The target is an XRE family transcriptional regulator from Flavobacteriaceae.

Target sequence: MQRICIYSKDICWITGKSERYARDILRDIRLLHKKKKHQLITIAEACDYLGLPYDQVCELLNRRT

Starting antibody Fv, with heavy (HC) and light (LC) chains each numbered sequentially: VH: QVQLQQPGAELVKPGASVKLSCKASGYDLSELIFNWVKQRPGQGLEWIGNIDTDDGSTNYNEKFKRKATLTVDTSSSTAYMQLSSLTSDDSAVYYCVRSPKYAGIFPYWGQGTLVTVSA VL: DIVMTQAAPSVSVTPGESVSISCRSSKSISSNNGSSSVYWFLQRPGQSPQLLIYRISRRLSGVPDRFSGSGSGTAFTLRISRVEAEDVGVYYCLQSSLSSGTFGAGTKLELK

Predicted starting complex, target first:
Amino acid sequence: MQRICIYSKDICWITGKSERYARDILRDIRLLHKKKKHQLITIAEACDYLGLPYDQVCELLNRRT
Amino acid sequence: QVQLQQPGAELVKPGASVKLSCKASGYDLSELIFNWVKQRPGQGLEWIGNIDTDDGSTNYNEKFKRKATLTVDTSSSTAYMQLSSLTSDDSAVYYCVRSPKYAGIFPYWGQGTLVTVSA
Amino acid sequence: DIVMTQAAPSVSVTPGESVSISCRSSKSISSNNGSSSVYWFLQRPGQSPQLLIYRISRRLSGVPDRFSGSGSGTAFTLRISRVEAEDVGVYYCLQSSLSSGTFGAGTKLELK
Repeated sequence: MQRICIYSKDICWITGKSERYARDILRDIRLLHKKKKHQLITIAEACDYLGLPYDQVCELLNRRT
Repeated sequence: QVQLQQPGAELVKPGASVKLSCKASGYDLSELIFNWVKQRPGQGLEWIGNIDTDDGSTNYNEKFKRKATLTVDTSSSTAYMQLSSLTSDDSAVYYCVRSPKYAGIFPYWGQGTLVTVSA
Repeated sequence: DIVMTQAAPSVSVTPGESVSISCRSSKSISSNNGSSSVYWFLQRPGQSPQLLIYRISRRLSGVPDRFSGSGSGTAFTLRISRVEAEDVGVYYCLQSSLSSGTFGAGTKLELK
């Protein structure tokens, strides 16, 4: 089963940045995509925003399980 | 949803200054960016600069460093741009843009303020 | 600073056909660091610009799939297939980072 959604601790893991930075990134993505409070953020959306390769990030995050 | 309110028009005299406002609603302004863009009638877009609402830090296009001054008032959720020493070249529409903090993306535009510099 | 050049000031296209709009940068724009990239906007007559494409090739939500962006290095392209009357307007490319931004001069799309 592949993960679709991304959370702040995942952003910390893939970027090496702080929890504050990760929350700011998620806020930016919500702004860009006009997300409502309950709507989740996808790995694809985060990769597009951060300029990261989707397949490599997906492989990394799924390997942790 | 982000909404940006800008005055529709400003009529000003040469040599004067004008302070344009951009009031944002729908989101907390404390950690987001305002960009400003100029468009002379029938012409293209020019980026003027931006301001971070969190710490007030600014970046300016070199062409506008002596023309524009960007500020924010967090208590009123309003960004301002002051244009000084106005000439006919400053007659243009001025857009404010609400942007994410960590990317130079311009997703939300105000309707623009038409500044007319006339004797 | 980076200069963005849209060599064609206008293009004419027959409704239903495809068109490409080009934009060239004076310096290579790397997507690896993520801080600088290329964007495409449409400004319809009497309206504010609207974002179509971010990060070279990503369509913003709600933008029809007949718009596509591509490019790397110094050469970037917006392709519009099956052009409709609502696509008429001026298309701008933008290079931007957190601290800077430069628009191309614009390319007007007209219907034949």

All structures and binding outcomes here are predictions, with no affinity measurements behind them.

## Variant 1: HC Y108W

HC Y108W leaves predicted binding about the same. The original tyrosine in CDR-H3 lies against target L31 and K34 and hydrogen-bonds to the L31 backbone. Tryptophan gives up that bond and K34 but reaches target L32, while HC D28 picks up a salt bridge to target R27. The gains and losses may simply cancel, and the starting design remains the running best.

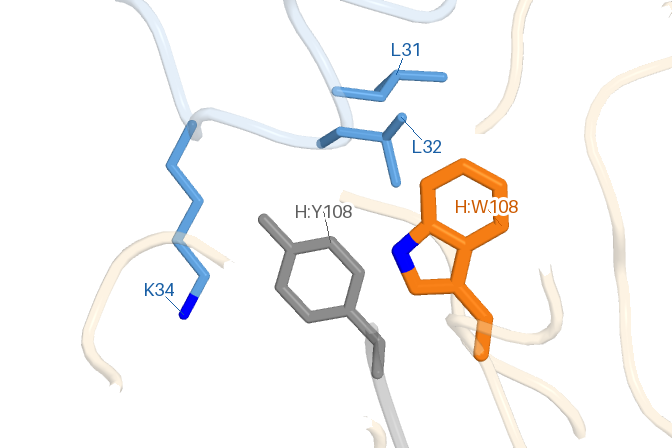
HC Y108W beside target L31, L32 and K34, with the old side chain in gray, the new one in orange and target residues in blue. Dashes in these pictures mark polar contacts in a single prediction; the description keeps to bonds found in a majority of the models.

## Variant 2: HC P100R

HC P100R is predicted to weaken binding. This CDR-H3 proline rests on target D28, L31 and Y49, and with arginine the complex can no longer be modelled with confidence. A long, charged side chain probably fits poorly against the leucine and tyrosine, despite the nearby aspartate. Proline stays.

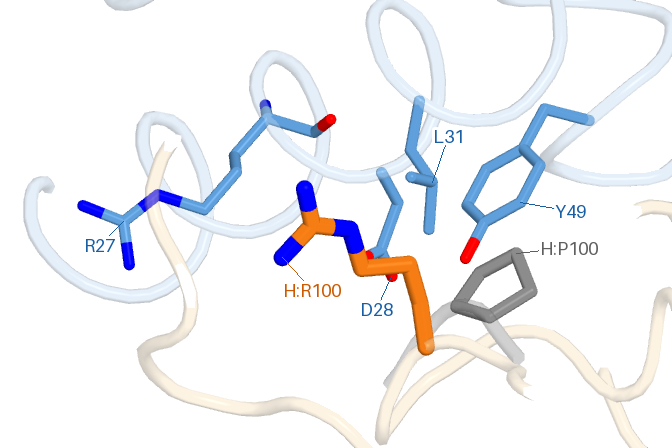
HC P100R overlaid on the earlier pose, with target R27, D28, L31 and Y49.

## Variant 3: HC S99Y

HC S99Y comes out behind in the prediction and is dropped. The serine only grazes target L31, and the tyrosine variant has no reliable placement on the target. So little contact explains little, though a bulky ring at the base of CDR-H3 might disturb the loop's shape.

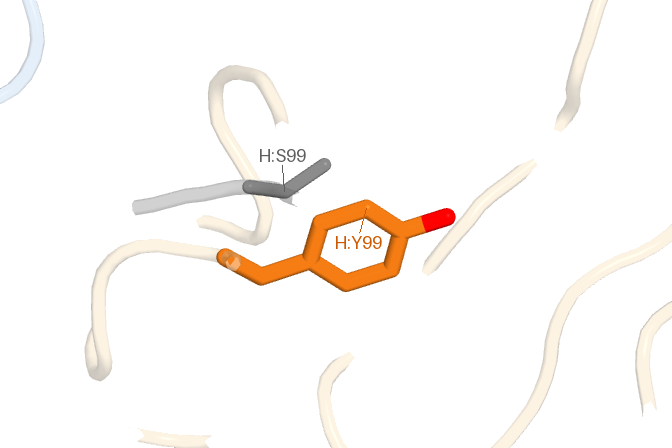
HC S99Y, with no target residue close enough to be drawn.

## Variant 4: HC D28P

HC D28P is expected to enhance affinity and becomes the running best. The aspartate in CDR-H1 has no consistent contact with the target, whereas proline sits against target R27 and L31. Its neighbors also engage: HC Y27 reaches target K37, and HC S30 forms a backbone hydrogen bond with target R27. Proline offers a compact nonpolar surface and restricts the backbone, and either property could help seat the loop against this helix.

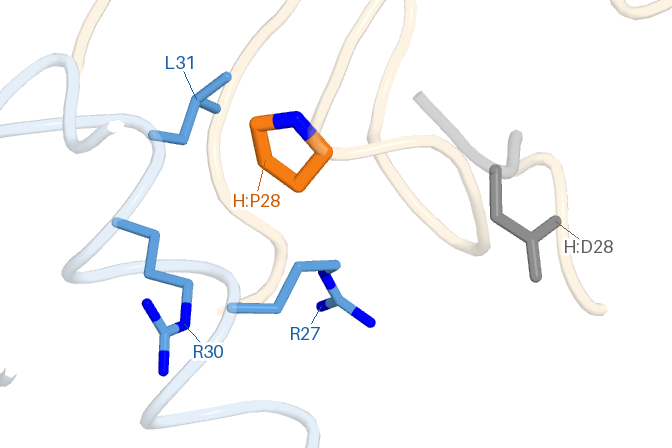
HC D28P near target R27, R30 and L31, with the old binder overlaid on the new pose.

## Variant 5: HC P100L

HC P100L is inferior by the score. Leucine keeps proline's contacts with target D28 and L31 and extends to L32 and Y49, and HC Y102 gains a hydrogen bond to target D24. However, HC V2 loses target L31, and HC Y27 loses target R30 and K37. A better-filled patch may therefore come at a cost elsewhere in the interface. The running best is unchanged.

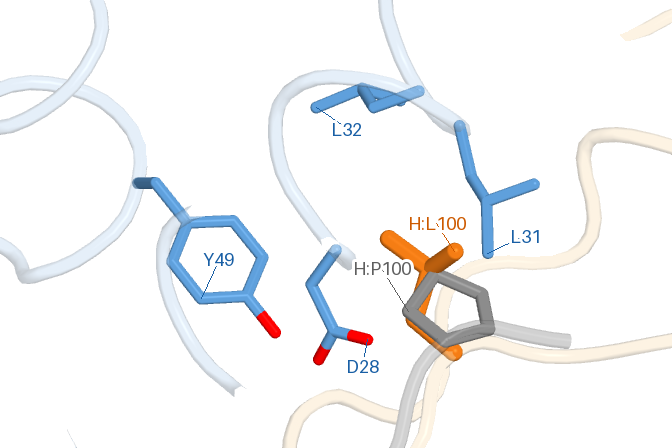
HC P100L among target D28, L31, L32 and Y49.

## Variant 6: HC K101H

With HC K101H, predicted binding weakens sharply. The CDR-H3 lysine makes a backbone hydrogen bond with target D28 and sits near the like-charged target R20. Removing its charge might seem helpful, yet histidine yields no trustworthy model of the complex. Lysine's flexibility, or its charge near target D24 and D28, may matter more than that repulsion, and it is retained.

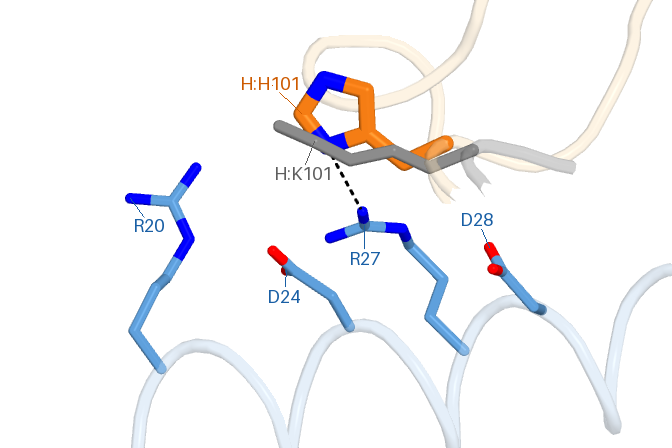
HC K101H with target R20, D24, R27 and D28.

## Variant 7: LC R58N

LC R58N is expected to reduce affinity. The CDR-L2 arginine both lies against target D48 and forms a salt bridge with it. Asparagine still touches D48 but, being neutral, cannot pair with its charge. That loss is the likely cause, and a new contact between HC I105 and target Y49 does not compensate. Arginine stays.

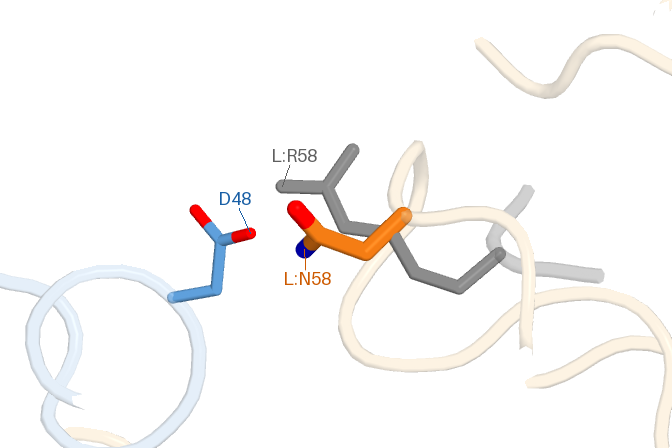
LC R58N next to target D48.

## Variant 8: HC P100L/Y102F

HC P100L/Y102F comes out ahead in the prediction, and both substitutions enter the running best. HC L100 again spans target D28, L31, L32 and Y49. HC F102 preserves the tyrosine's contacts with target Y21, D24 and I25 and its backbone hydrogen bond to D28. HC K101 now leans on target D24, although HC S30 and HC L32 let go of target R27.

Only the tyrosine hydroxyl separates this sequence from variant 5, so removing it helps when leucine is present. The site may prefer a wholly nonpolar ring. Whether Y102F would help alone is untested.

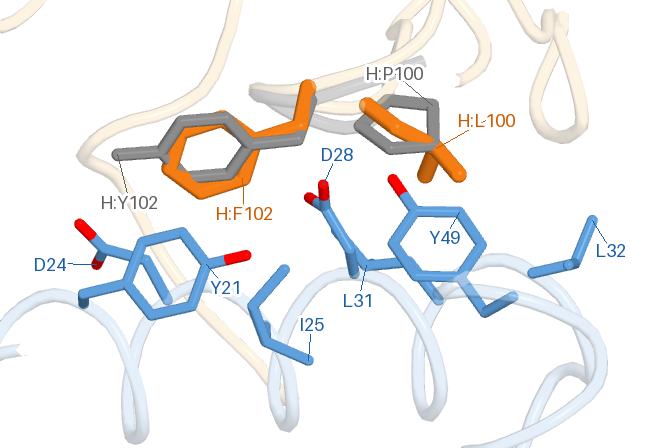
HC P100L/Y102F with target Y21, D24, I25, D28, L31, L32 and Y49.

## Variant 9: HC A103S

HC A103S is far inferior by the score and is discarded. Both side chains touch target Y49 from CDR-H3, but serine brings a hydroxyl that finds no hydrogen-bond partner on the target. Farther away, HC D54 loses its salt bridge with target R20, and HC E31 its backbone hydrogen bond with target R27. An unsatisfied polar group could be costly here, though the local contacts hardly explain so large a drop.

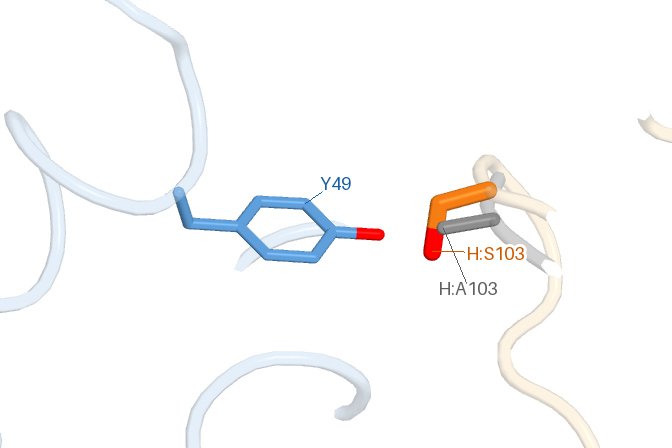
HC A103S against target Y49.

## Variant 10: HC L100R

HC L100R is predicted to weaken binding greatly, so leucine stays. Its contacts with target D28, L31, L32 and Y49 give way to a complex too uncertain to interpret. Arginine has now fared poorly in place of both proline and leucine, which supports reading this site as one for an uncharged side chain.

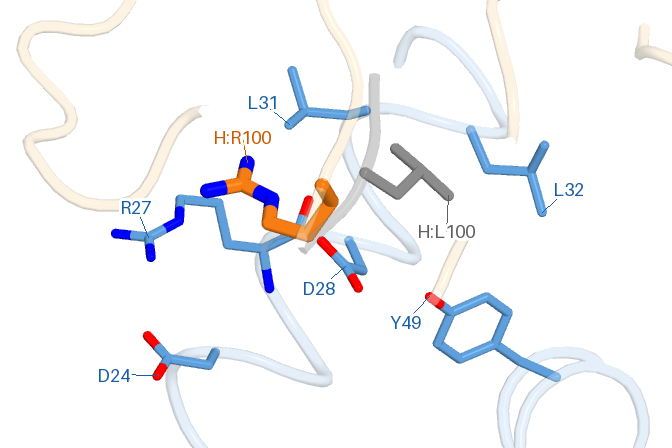
HC L100R overlaid on the earlier pose, with target D24, R27, D28, L31, L32 and Y49.

## Variant 11: HC E31Y/K101G/F102Y

HC E31Y/K101G/F102Y falls far behind in the prediction, and none of it is kept. In the running best, HC E31 in CDR-H1 forms a salt bridge and a backbone hydrogen bond with target R27, while HC K101 and F102 lie against the helix around target D24. The variant has no dependable pose. It removes a charge pair, probably loosens CDR-H3 and restores the hydroxyl, but these effects cannot be separated.

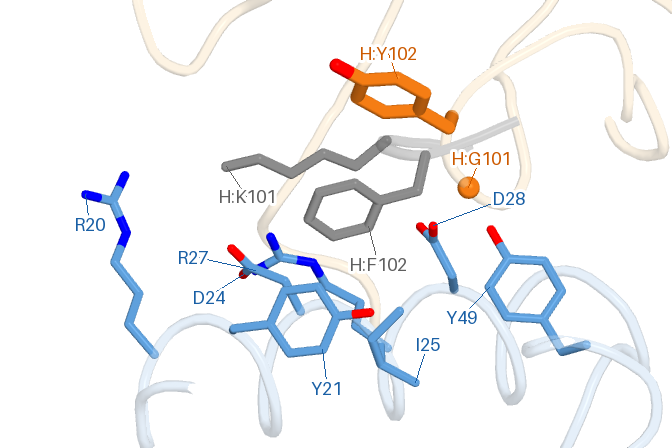
HC K101G/F102Y overlaid on the earlier pose, with target R20, Y21, D24, I25, R27, D28 and Y49.

## Variant 12: HC D54E/F102Y

HC D54E/F102Y is expected to reduce affinity substantially and is set aside. Glutamate preserves the CDR-H2 salt bridge to target R20, and tyrosine keeps the ring's contacts while adding a hydrogen bond to target D24. Meanwhile HC K101 loses target D24, HC L100 loses target L32, and HC E31 loses its backbone bond to target R27. As in variant 5, the extra hydrogen bond accompanies a poorer result, though the longer glutamate may share the blame.

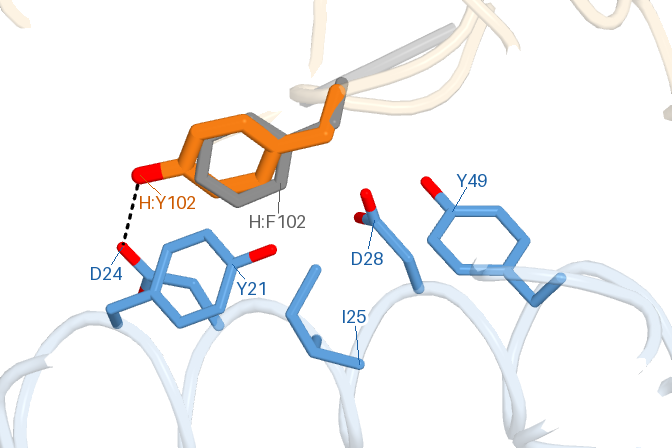
HC F102Y with target Y21, D24, I25, D28 and Y49.

## Variant 13: HC F102S/P107E

By the score, HC F102S/P107E is much inferior to the running best, which stands. Serine hydrogen-bonds to target D28 and Y49 but abandons the ring's contacts with Y21, D24 and I25. Later in CDR-H3, glutamate forms a salt bridge with target K34, which proline only brushes. The new polar bonds plausibly cannot repay the lost aromatic packing, but losing the proline could also unsettle the loop.

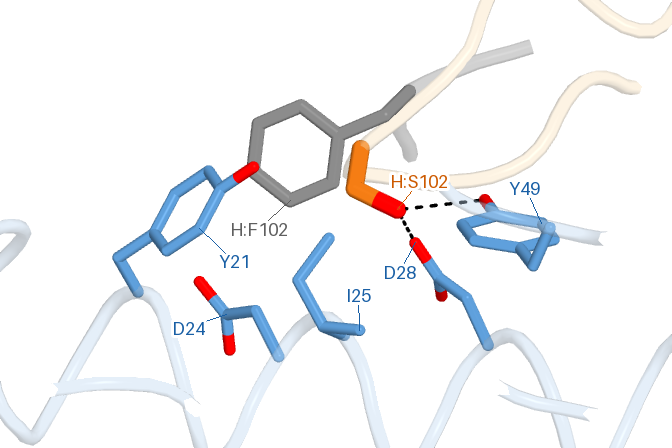
HC F102S with target Y21, D24, I25, D28 and Y49.

## Variant 14: HC L100I/Y108M and LC Y54G

Combining HC L100I/Y108M with LC Y54G weakens predicted binding severely, and all three are rejected. HC L100 and Y108 both cover target L31, while the framework residue LC Y54 touches target L32 and hydrogen-bonds to D48. No credible pose emerges for the variant. Removing two rings and moving the branch point at HC 100 probably erodes the packing around the target's leucines, but no one substitution can be singled out.

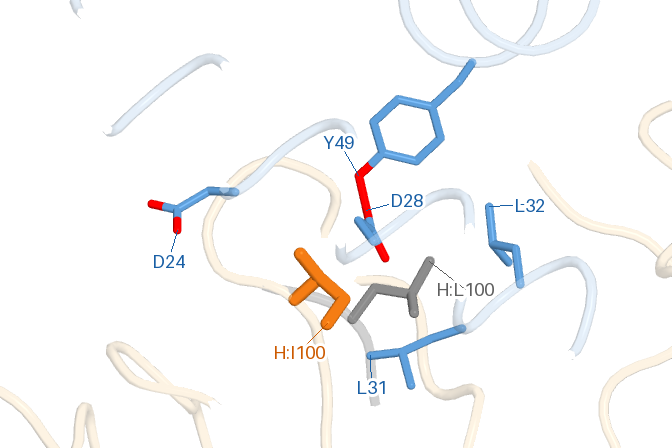
HC L100I with target D24, D28, L31, L32 and Y49.

## Variant 15: LC Y54W

LC Y54W is predicted to strengthen binding and joins the running best. Tryptophan keeps the contact with target L32 and trades tyrosine's hydrogen bond to D48 for packing against D48 and Y49. HC E31 loses its backbone bond to target R27, yet the broader ring seems to be worth more, perhaps because it covers more of the surface spanning two target helices.

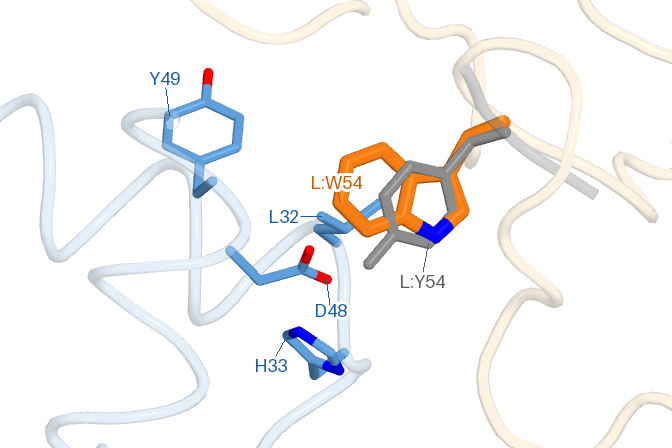
LC Y54W with target L32, H33, D48 and Y49.

## Variant 16: HC L29I/L32G and LC G34V

HC L29I/L32G with LC G34V is superior by the score and becomes the running best. None of the replaced residues holds a stable target contact, and their successors make only glancing ones: HC I29 with target L31, HC G32 with target R27, and LC V34, in CDR-L1, with target Y49, L50 and G51.

HC Y27 shifts from target R30 and K37 to R27, and HC E31 regains its backbone bond to that arginine, while HC Y108 loses its bond to the target L31 backbone. CDR-H1 may be better seated, but the contacts neither clearly explain the gain nor assign it to one substitution.

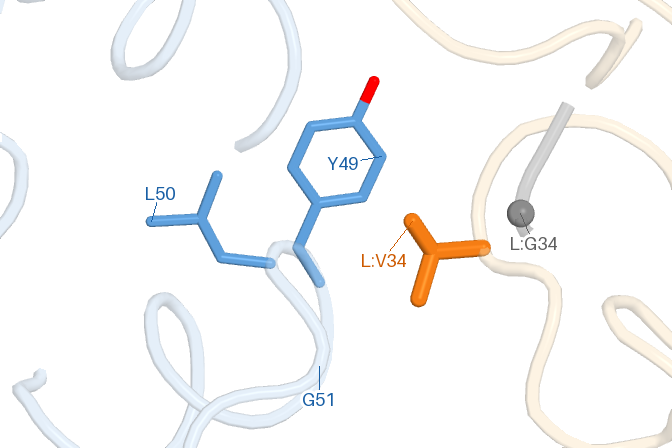
LC G34V near target Y49, L50 and G51.

## Variant 17: HC Y27Q and LC W54Y

HC Y27Q with LC W54Y comes out behind in the prediction and is not adopted. Glutamine gives up the ring's contact with target R27 and merely skims target K35. LC Y54 again hydrogen-bonds to target D48 instead of packing on it, and LC R55 gains a salt bridge there. Reduced aromatic contact is a plausible cause, consistent with variant 15, although either substitution could contribute.

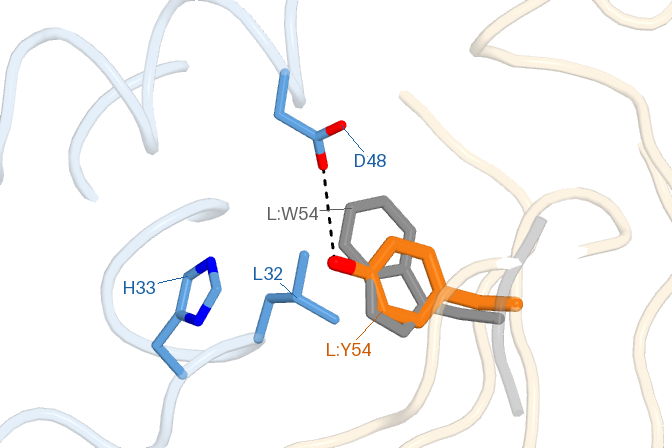
LC W54Y with target L32, H33 and D48.

## The resulting design

The best design overall is variant 16, carrying HC D28P/L29I/L32G/P100L/Y102F and LC G34V/Y54W. It comes out far ahead of the starting design in the prediction, with a confidently modelled interface.

Final sequence: VH: QVQLQQPGAELVKPGASVKLSCKASGYPISEGIFNWVKQRPGQGLEWIGNIDTDDGSTNYNEKFKRKATLTVDTSSSTAYMQLSSLTSDDSAVYYCVRSLKFAGIFPYWGQGTLVTVSA VL: DIVMTQAAPSVSVTPGESVSISCRSSKSISSNNVSSSVYWFLQRPGQSPQLLIWRISRRLSGVPDRFSGSGSGTAFTLRISRVEAEDVGVYYCLQSSLSSGTFGAGTKLELK

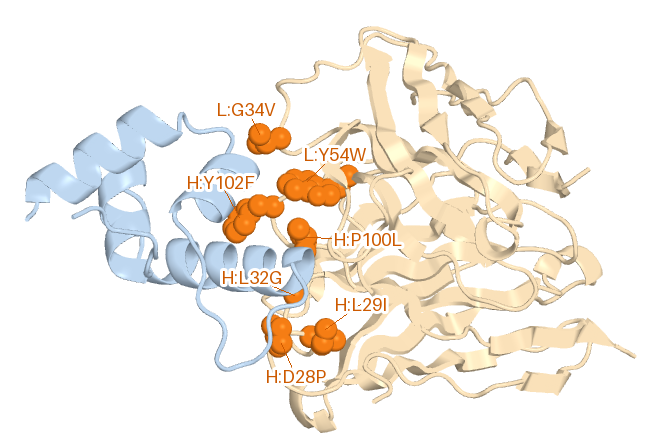
The whole final complex, with the target in pale blue, the binder in pale orange and side chains that differ from the start as orange spheres.

## What this target wants

The predictions favor nonpolar coverage of the target's helical surface, mainly by CDR-H3. They prefer phenylalanine at HC 102 against target Y21, D24 and I25, paired with leucine at HC 100 against target D28, L31 and Y49. Alanine suits HC 103 beside target Y49, and tyrosine and tryptophan do about equally well at HC 108. Proline at HC 28 against target R27 and L31, and tryptophan at LC 54 against target L32 and D48, each help individually.

Charge is favored at particular sites: arginine at LC 58 for target D48 and lysine at HC 101 beside target D24. HC D54 also pairs with target R20, though its value is never tested alone.

The predictions argue against arginine at HC 100, tyrosine at HC 99, histidine at HC 101 and serine at HC 103, as well as a hydroxyl on the HC 102 ring alongside HC L100. More broadly, they favor preserving close nonpolar and aromatic packing over trading it for another hydrogen bond or salt bridge.